# Nanobody mutations against an SMc04008-like domain

The nanobody covers a largely helical surface, with adjoining loops, on an SMc04008-like domain-containing protein from Alphaproteobacteria. Methionine, leucine and valine side chains lie among charged and polar ones, and all three CDRs and some framework residues make contact. The structures and binding effects described here all come from prediction, with no laboratory measurement behind them.

Target sequence: MTPEIDDKTAAAAFRRLIKHLQHRTDAQNVDLMGLAGFCRNCLGDWVSEASSGTLDREAARHAVYGMPYAEFKARYQQPATAEQLARMDASVAKNRHREELLDEALDESFPASDPPSMTEPGSKD

Starting nanobody: QVQLQESGGGLVQAGGSLRLSCAASGSVSSIYYMGWYRQAPGKLRELVAAINDDGLASYADSVKGRFTISRDNAKNTVYLQMNSLKAEDTAVYYCNAIAMEGLYLRRYWGQGTQVTVSS

Here is the predicted structure of the unmutated complex.
Amino acid sequence: MTPEIDDKTAAAAFRRLIKHLQHRTDAQNVDLMGLAGFCRNCLGDWVSEASSGTLDREAARHAVYGMPYAEFKARYQQPATAEQLARMDASVAKNRHREELLDEALDESFPASDPPSMTEPGSKD
Amino acid sequence: QVQLQESGGGLVQAGGSLRLSCAASGSVSSIYYMGWYRQAPGKLRELVAAINDDGLASYADSVKGRFTISRDNAKNTVYLQMNSLKAEDTAVYYCNAIAMEGLYLRRYWGQGTQVTVSS
Repeated sequence: MTPEIDDKTAAAAFRRLIKHLQHRTDAQNVDLMGLAGFCRNCLGDWVSEASSGTLDREAARHAVYGMPYAEFKARYQQPATAEQLARMDASVAKNRHREELLDEALDESFPASDPPSMTEPGSKD
Repeated sequence: QVQLQESGGGLVQAGGSLRLSCAASGSVSSIYYMGWYRQAPGKLRELVAAINDDGLASYADSVKGRFTISRDNAKNTVYLQMNSLKAEDTAVYYCNAIAMEGLYLRRYWGQGTQVTVSS
């Protein structure tokens, strides 16, 4: 049902994505986490993992940011506001929903004395 | 598969100081944020301070100027220096971390450490 994206197409789209994120220096990583539960550093880690470590973390971040990460931090990164952190918290919590609905109910939202034991099958990539 | 272990809580007089520590173990290279939340009886858990992997810190308004968060990335440990403590700071303090697990960022919590400020 879902169309497959071949490797060449995926690579071209990814390069466009990271160039777009490189242009949006106003979007803090905490904003991206608040919106969608991941950030530029996550993309860097995914690149490093997909390379089986031939790109170390710093090299992978450099590729995603289009500059050394230390330079991006010095020029663009700002401390998060309380509002940004709250949105990040709520958004990151949703990352487990589709895969571990019941584990989420057991661990985090309830007093430790009463774990609900309901699991819904989650969607996966 | 990040485990968090808090220490440093206790009983302290108003105006005094405490230093909380939280050591992370497990998949620590993927931690992007660490921080402290607190929960007083009958209240919702609230942010106290957070620090990203670059050392940029954020604070709740109620603790600015009194509390300092810092991070030792080599030890994967976050600290909360609490000065000028007040009775309203009495709470269970929870360390937390946001780290990559597989494809997704996840939030991990410590068990909490009690801070009690007597006046």

Numbering runs sequentially along each chain rather than following an antibody scheme. Every mutation is on the nanobody, and each round is compared with the incumbent, the best design so far.

## Round 1: D54->P + L56->N

In CDR2, D54 forms a salt bridge with target K73 and a hydrogen bond with target Q77, while L56 rests against target Q77 and Q78. Predicted binding is weaker, and the starting design stays. Proline still touches K73 but makes neither polar bond, and asparagine only grazes Q77. Either loss could be responsible.

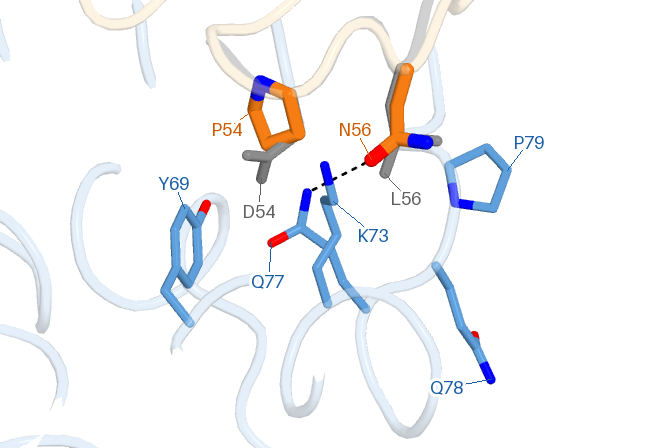
D54->P + L56->N near target K73, Q77 and Q78, with old side chains gray, new ones orange and target residues blue. Only one of the repeated predictions is pictured each time, with dashes for its possible hydrogen bonds; the text follows the consensus of the predictions, so the two can differ.

## Round 2: Y104->F

Y104 in CDR3 lies against target N95 and E99. Computed binding hardly moves, so tyrosine stays. Phenylalanine keeps only the N95 contact, suggesting that the hydroxyl and the E99 contact add little.

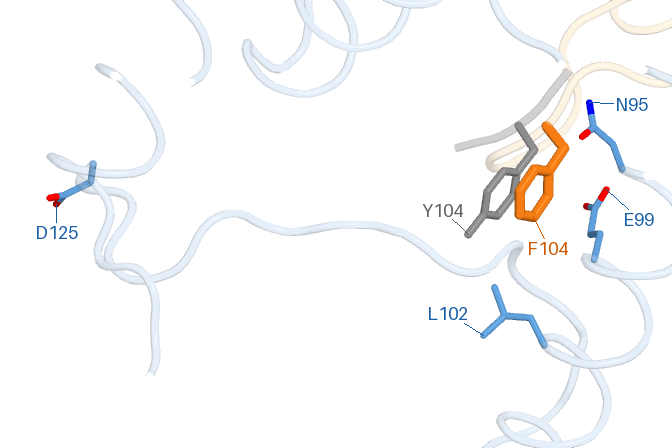
Y104->F beside target N95 and E99.

## Round 3: R107->I

R107 in CDR3 makes a salt bridge with target D89. The mutation is expected to enhance affinity and joins the incumbent. Isoleucine touches target D89, V92 and A93, and as the pose shifts, nanobody N96 gains a hydrogen bond to D89. Covering the nonpolar V92 and A93 is probably worth more than the lost charge pair.

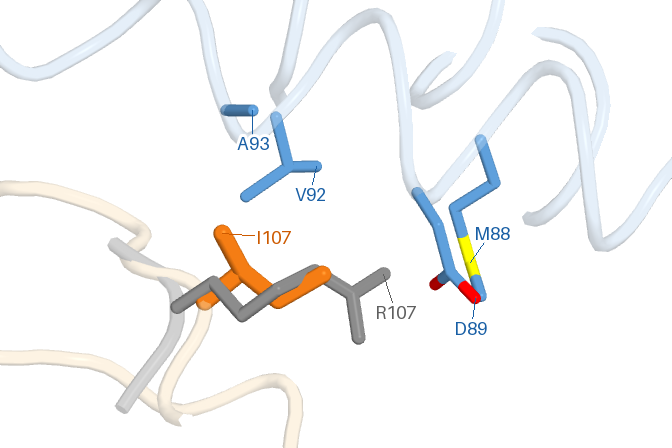
R107->I with target D89, V92 and A93.

## Round 4: Y32->K + R106->D

Y32 in CDR1 hydrogen-bonds to target D45 and the backbone of target N41. R106 in CDR3 pairs with target E99 but sits against the like-charged target R96. The result is a large predicted loss, and both mutations are dropped.

D106 does form a salt bridge with R96, but K32 gives up the tyrosine's bonds and lands near target R57 and R61. The pose shifts and several CDR2 contacts disappear. Repulsion at K32 is a plausible cause, though neither mutation is tested alone.

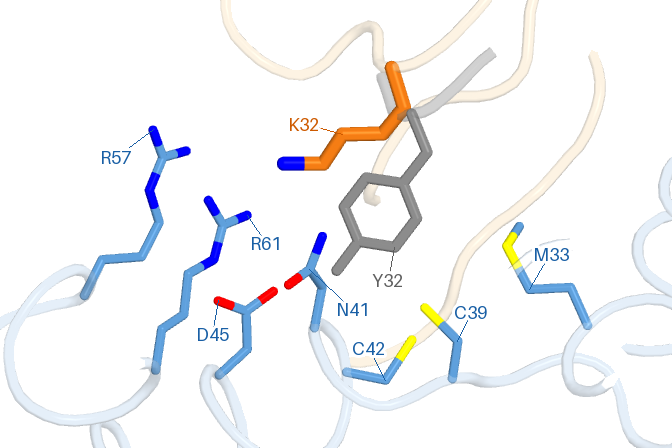
Y32->K near target N41, D45, R57 and R61.

## Round 5: L103->Y + Y104->V

In CDR3, L103 touches target W46 and E49, with a backbone hydrogen bond to W46, and Y104 touches target E99. The pair is favored by the calculation and carried forward. Y103 keeps the backbone bond and reaches target R98, V104 settles against target N95, and nanobody D54 gains a hydrogen bond to target Y69. The loop may sit better overall, but the credit cannot be divided.

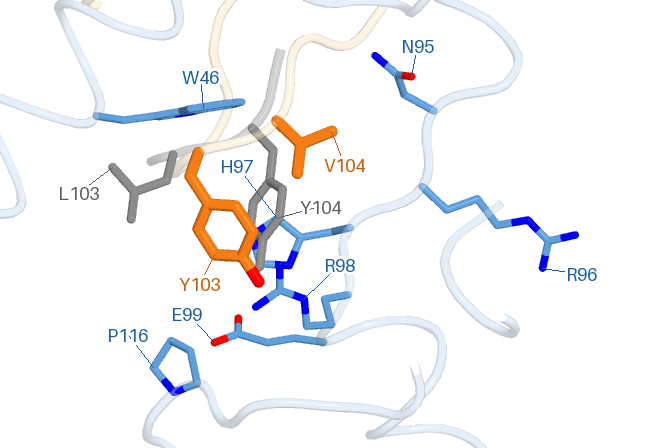
L103->Y + Y104->V among target W46, N95, R98 and E99.

## Round 6: I107->Q

I107 covers target D89, V92 and A93. Computed binding goes down, so isoleucine remains. Glutamine hydrogen-bonds to D89 but leaves V92 and A93, and nanobody N96 loses its own bond to D89. This supports the idea that nonpolar coverage is what position 107 contributes.

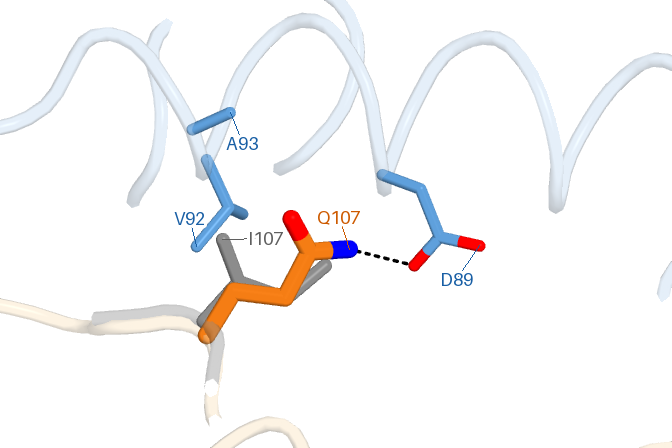
I107->Q with target D89, V92 and A93.

## Round 7: D54->E

D54 now has a hydrogen bond to target Y69 alongside its salt bridge to target K73. The mutation is expected to reduce affinity and is discarded. Glutamate keeps the salt bridge, but the Y69 bond goes, as does the one between nanobody N52 and target Q77. One extra methylene apparently upsets this polar network even with the charge preserved.

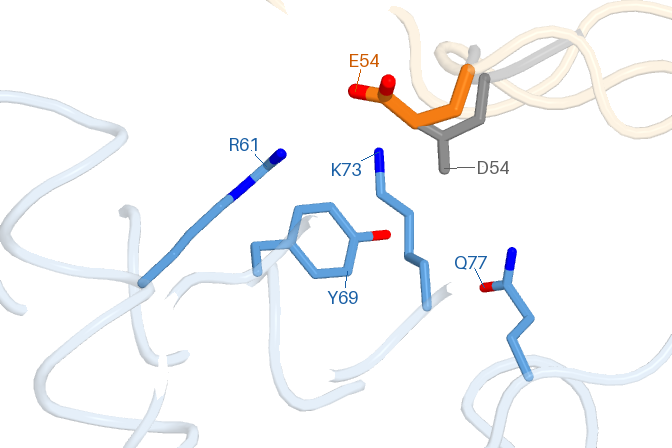
D54->E near target Y69, K73 and Q77.

## Round 8: E101->D

E101 in CDR3 has no lasting contact with the target. Predicted binding is essentially unchanged, and the incumbent stands. Aspartate merely brushes target H97, as fits a peripheral position.

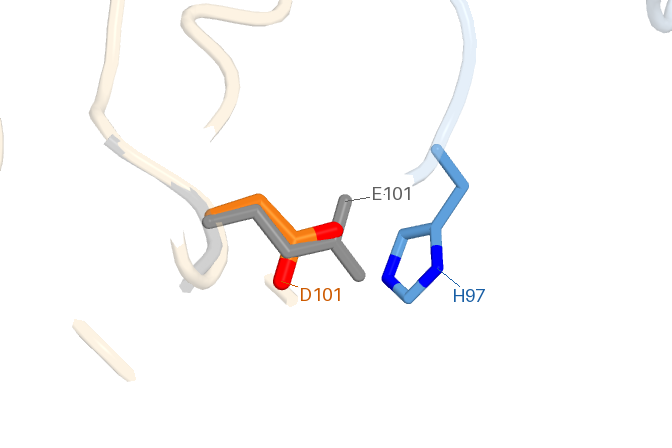
E101->D beside target H97.

## Round 9: N52->D + N96->T

Nanobody N52 (CDR2) hydrogen-bonds to target Q77, and nanobody N96 (CDR3) to target D89. The calculation has no clear preference, so neither mutation is kept. D52 preserves the Q77 bond, while T96 makes no persistent contact. The bond from position 96 looks dispensable, unless the two changes offset each other.

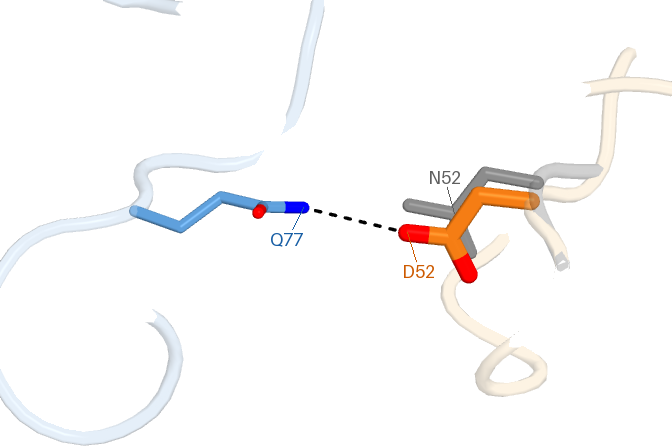
N52->D beside target Q77.

## Round 10: E101->Y

The incumbent's E101 still has no regular partner on the target. There is neither a predicted gain nor a loss, and glutamate stays. Tyrosine finds no partner either, so added bulk here seems to have nothing to act on.

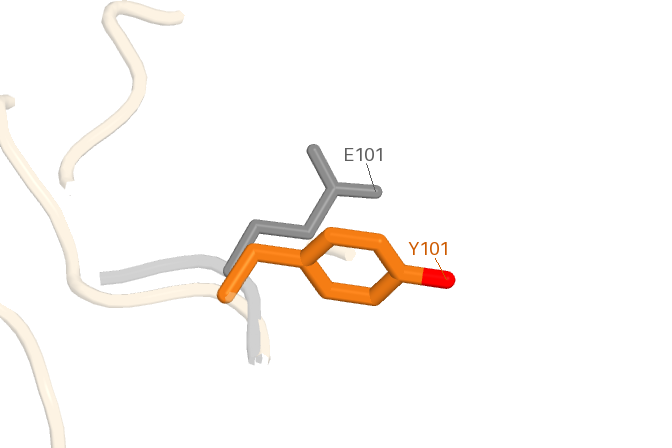
E101->Y, with no target residue near enough to draw.

## Round 11: A50->P

A50 in CDR2 sits against target L85. The mutation is disfavored by the calculation and set aside. Proline still touches L85, but nanobody N52, D54 and L56 lose contacts with target Q77 and Y69. Its constrained backbone may displace the stretch of CDR2 that follows.

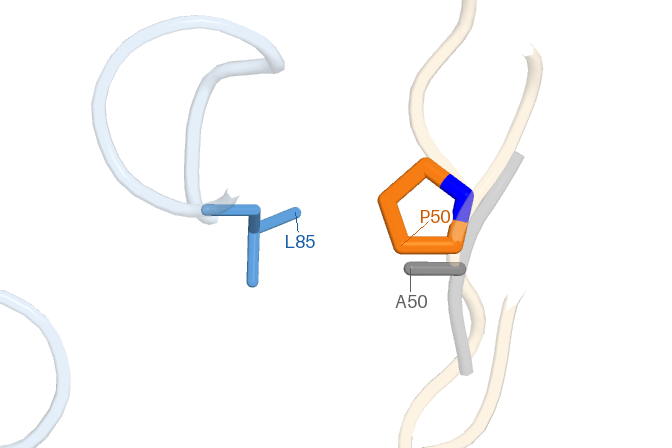
A50->P against target L85.

## Round 12: D53->E

In the incumbent, D53 of CDR2 only just reaches target R61. Predicted binding is stronger, and E53 is adopted. Glutamate forms a salt bridge with R61, while nanobody D54 and L56 regain contacts with target Q77 and Q78. The extra length that is disfavored at position 54 probably closes a gap here.

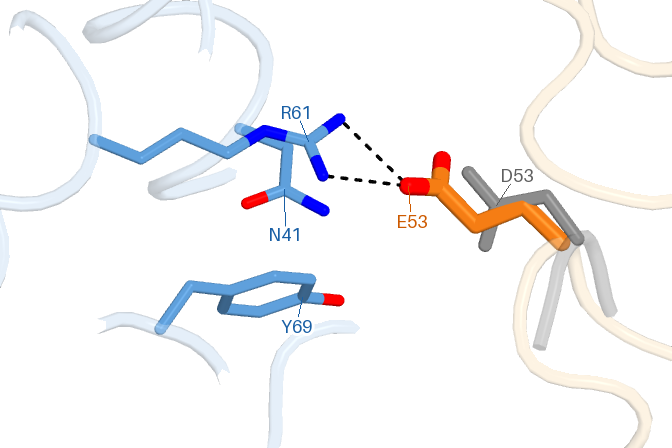
D53->E near target N41, R61 and Y69.

## Round 13: R106->G + I107->R

R106 now pairs with target E100 and hydrogen-bonds to the backbone of target N95, still close to target R96. I107 covers target D89, V92 and A93. Computed binding holds about level, and the incumbent is retained.

Glycine loses the arginine's interactions, including the likely repulsion from R96. R107 forms a salt bridge with D89 and, unlike in the starting design, also covers V92 and A93. That coverage may explain why arginine is tolerated in this combination.

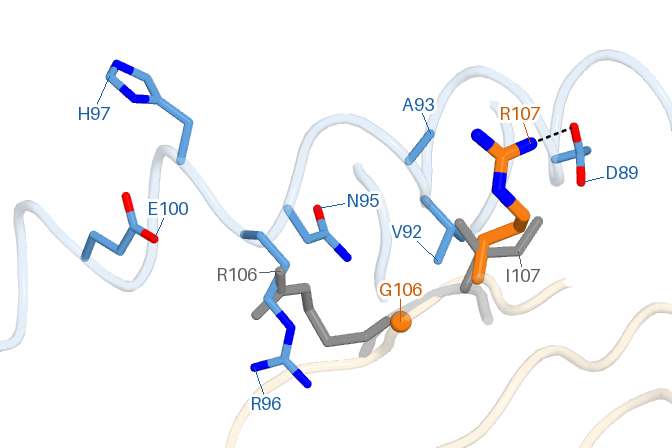
R106->G + I107->R along target D89, V92, A93, N95, R96 and E100.

## Round 14: R106->N

This time R106, with its bonds to target N95 and E100, changes alone. Predicted affinity is much the same, so arginine stays. Asparagine only skims target V92, N95 and R96. Losing favorable bonds and relieving repulsion from R96 may roughly cancel.

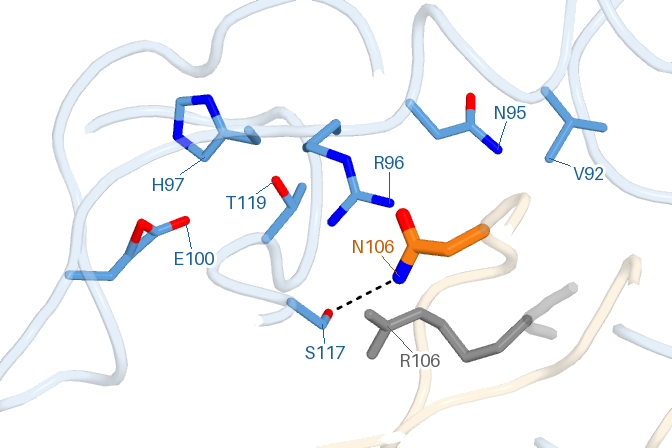
R106->N near target V92, N95, R96 and E100.

## Round 15: Y33->V + Y103->R

Nanobody Y33 in CDR1 lies on target M33, L85 and M88. Y103 touches target E49 and bonds through its backbone to target W46. The calculation rates the pair about even with the incumbent, which stays. Valine retains only M88, while arginine keeps the backbone bond and adds a salt bridge to E49. The new charge pair could be compensating for lost packing, or both effects could be small.

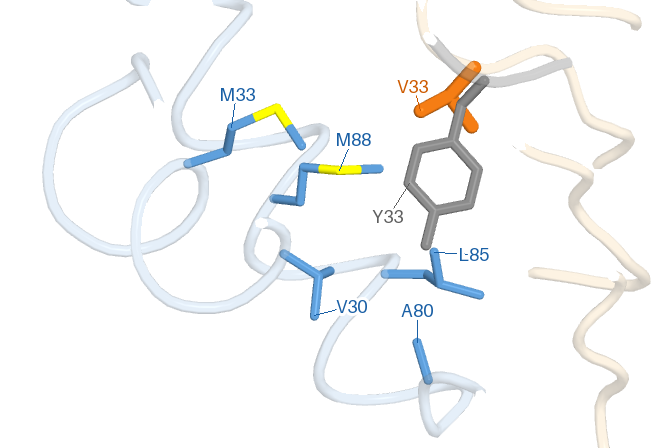
Y33->V facing target M33, L85 and M88.

## Round 16: Y33->D

Nanobody Y33, on the same patch of target M33, L85 and M88, now changes alone. Computed binding goes down sharply, and tyrosine is kept. Aspartate scarcely reaches M88, and nanobody S30 loses its hydrogen bonds to target D45 and R57. Since valine is tolerated in round 15, a charge against this hydrophobic patch is likely a bigger problem than reduced size.

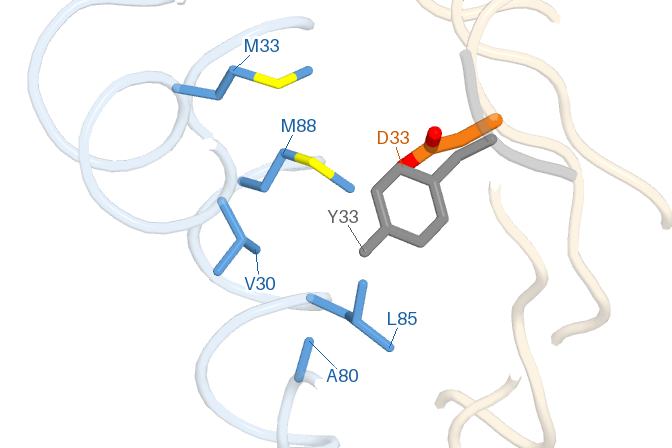
Y33->D facing target M33, L85 and M88.

## Round 17: D54->H

D54 bonds to target Y69 and Q77 and pairs with target K73. Predicted binding is far weaker, so aspartate remains. Histidine holds no stable contact, the pose shifts, and CDR1 loses hydrogen bonds too. The short carboxylate appears to help position the whole nanobody.

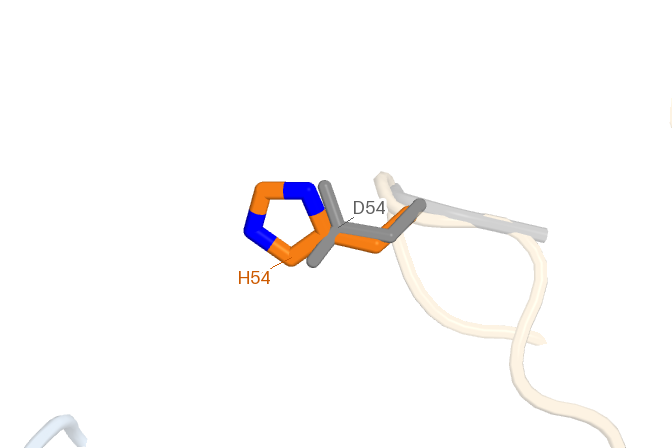
D54->H, with the earlier nanobody superposed on the new pose.

## The resulting design

The best design carries D53->E + L103->Y + Y104->V + R107->I. Its predicted binding is far stronger than that of the starting nanobody, and its interface is modelled with confidence.

Final nanobody: QVQLQESGGGLVQAGGSLRLSCAASGSVSSIYYMGWYRQAPGKLRELVAAINEDGLASYADSVKGRFTISRDNAKNTVYLQMNSLKAEDTAVYYCNAIAMEGYVLRIYWGQGTQVTVSS

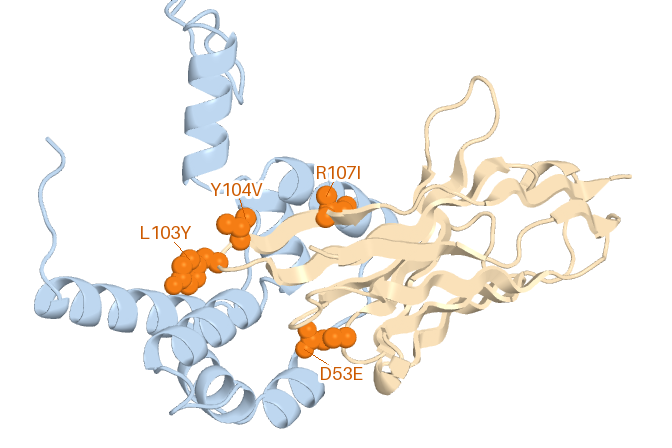
The final complex, with the target pale blue, the nanobody pale orange and side chains that differ from the start as orange spheres.

## What this target wants from a binder

The predictions favor two acids of different lengths in CDR2: glutamate at nanobody position 53 to reach target R61, and aspartate at 54 to engage target Y69, K73 and Q77. They also favor nonpolar contact with target M33, L85 and M88 from position 33, and with target V92 and A93 from position 107, where isoleucine does well.

Nanobody Y103 and V104 are favored as a pair. Nanobody Y32 is worth keeping for its bonds around target N41 and D45, although that evidence comes from a double mutation. Positions 101 and 106 appear more forgiving.

The calculations argue against an acid at nanobody position 33, proline at 50, replacing the aspartate at 54, and giving up nonpolar coverage at 107 for a hydrogen bond. Positive charge near target R57 and R61 is probably best avoided as well.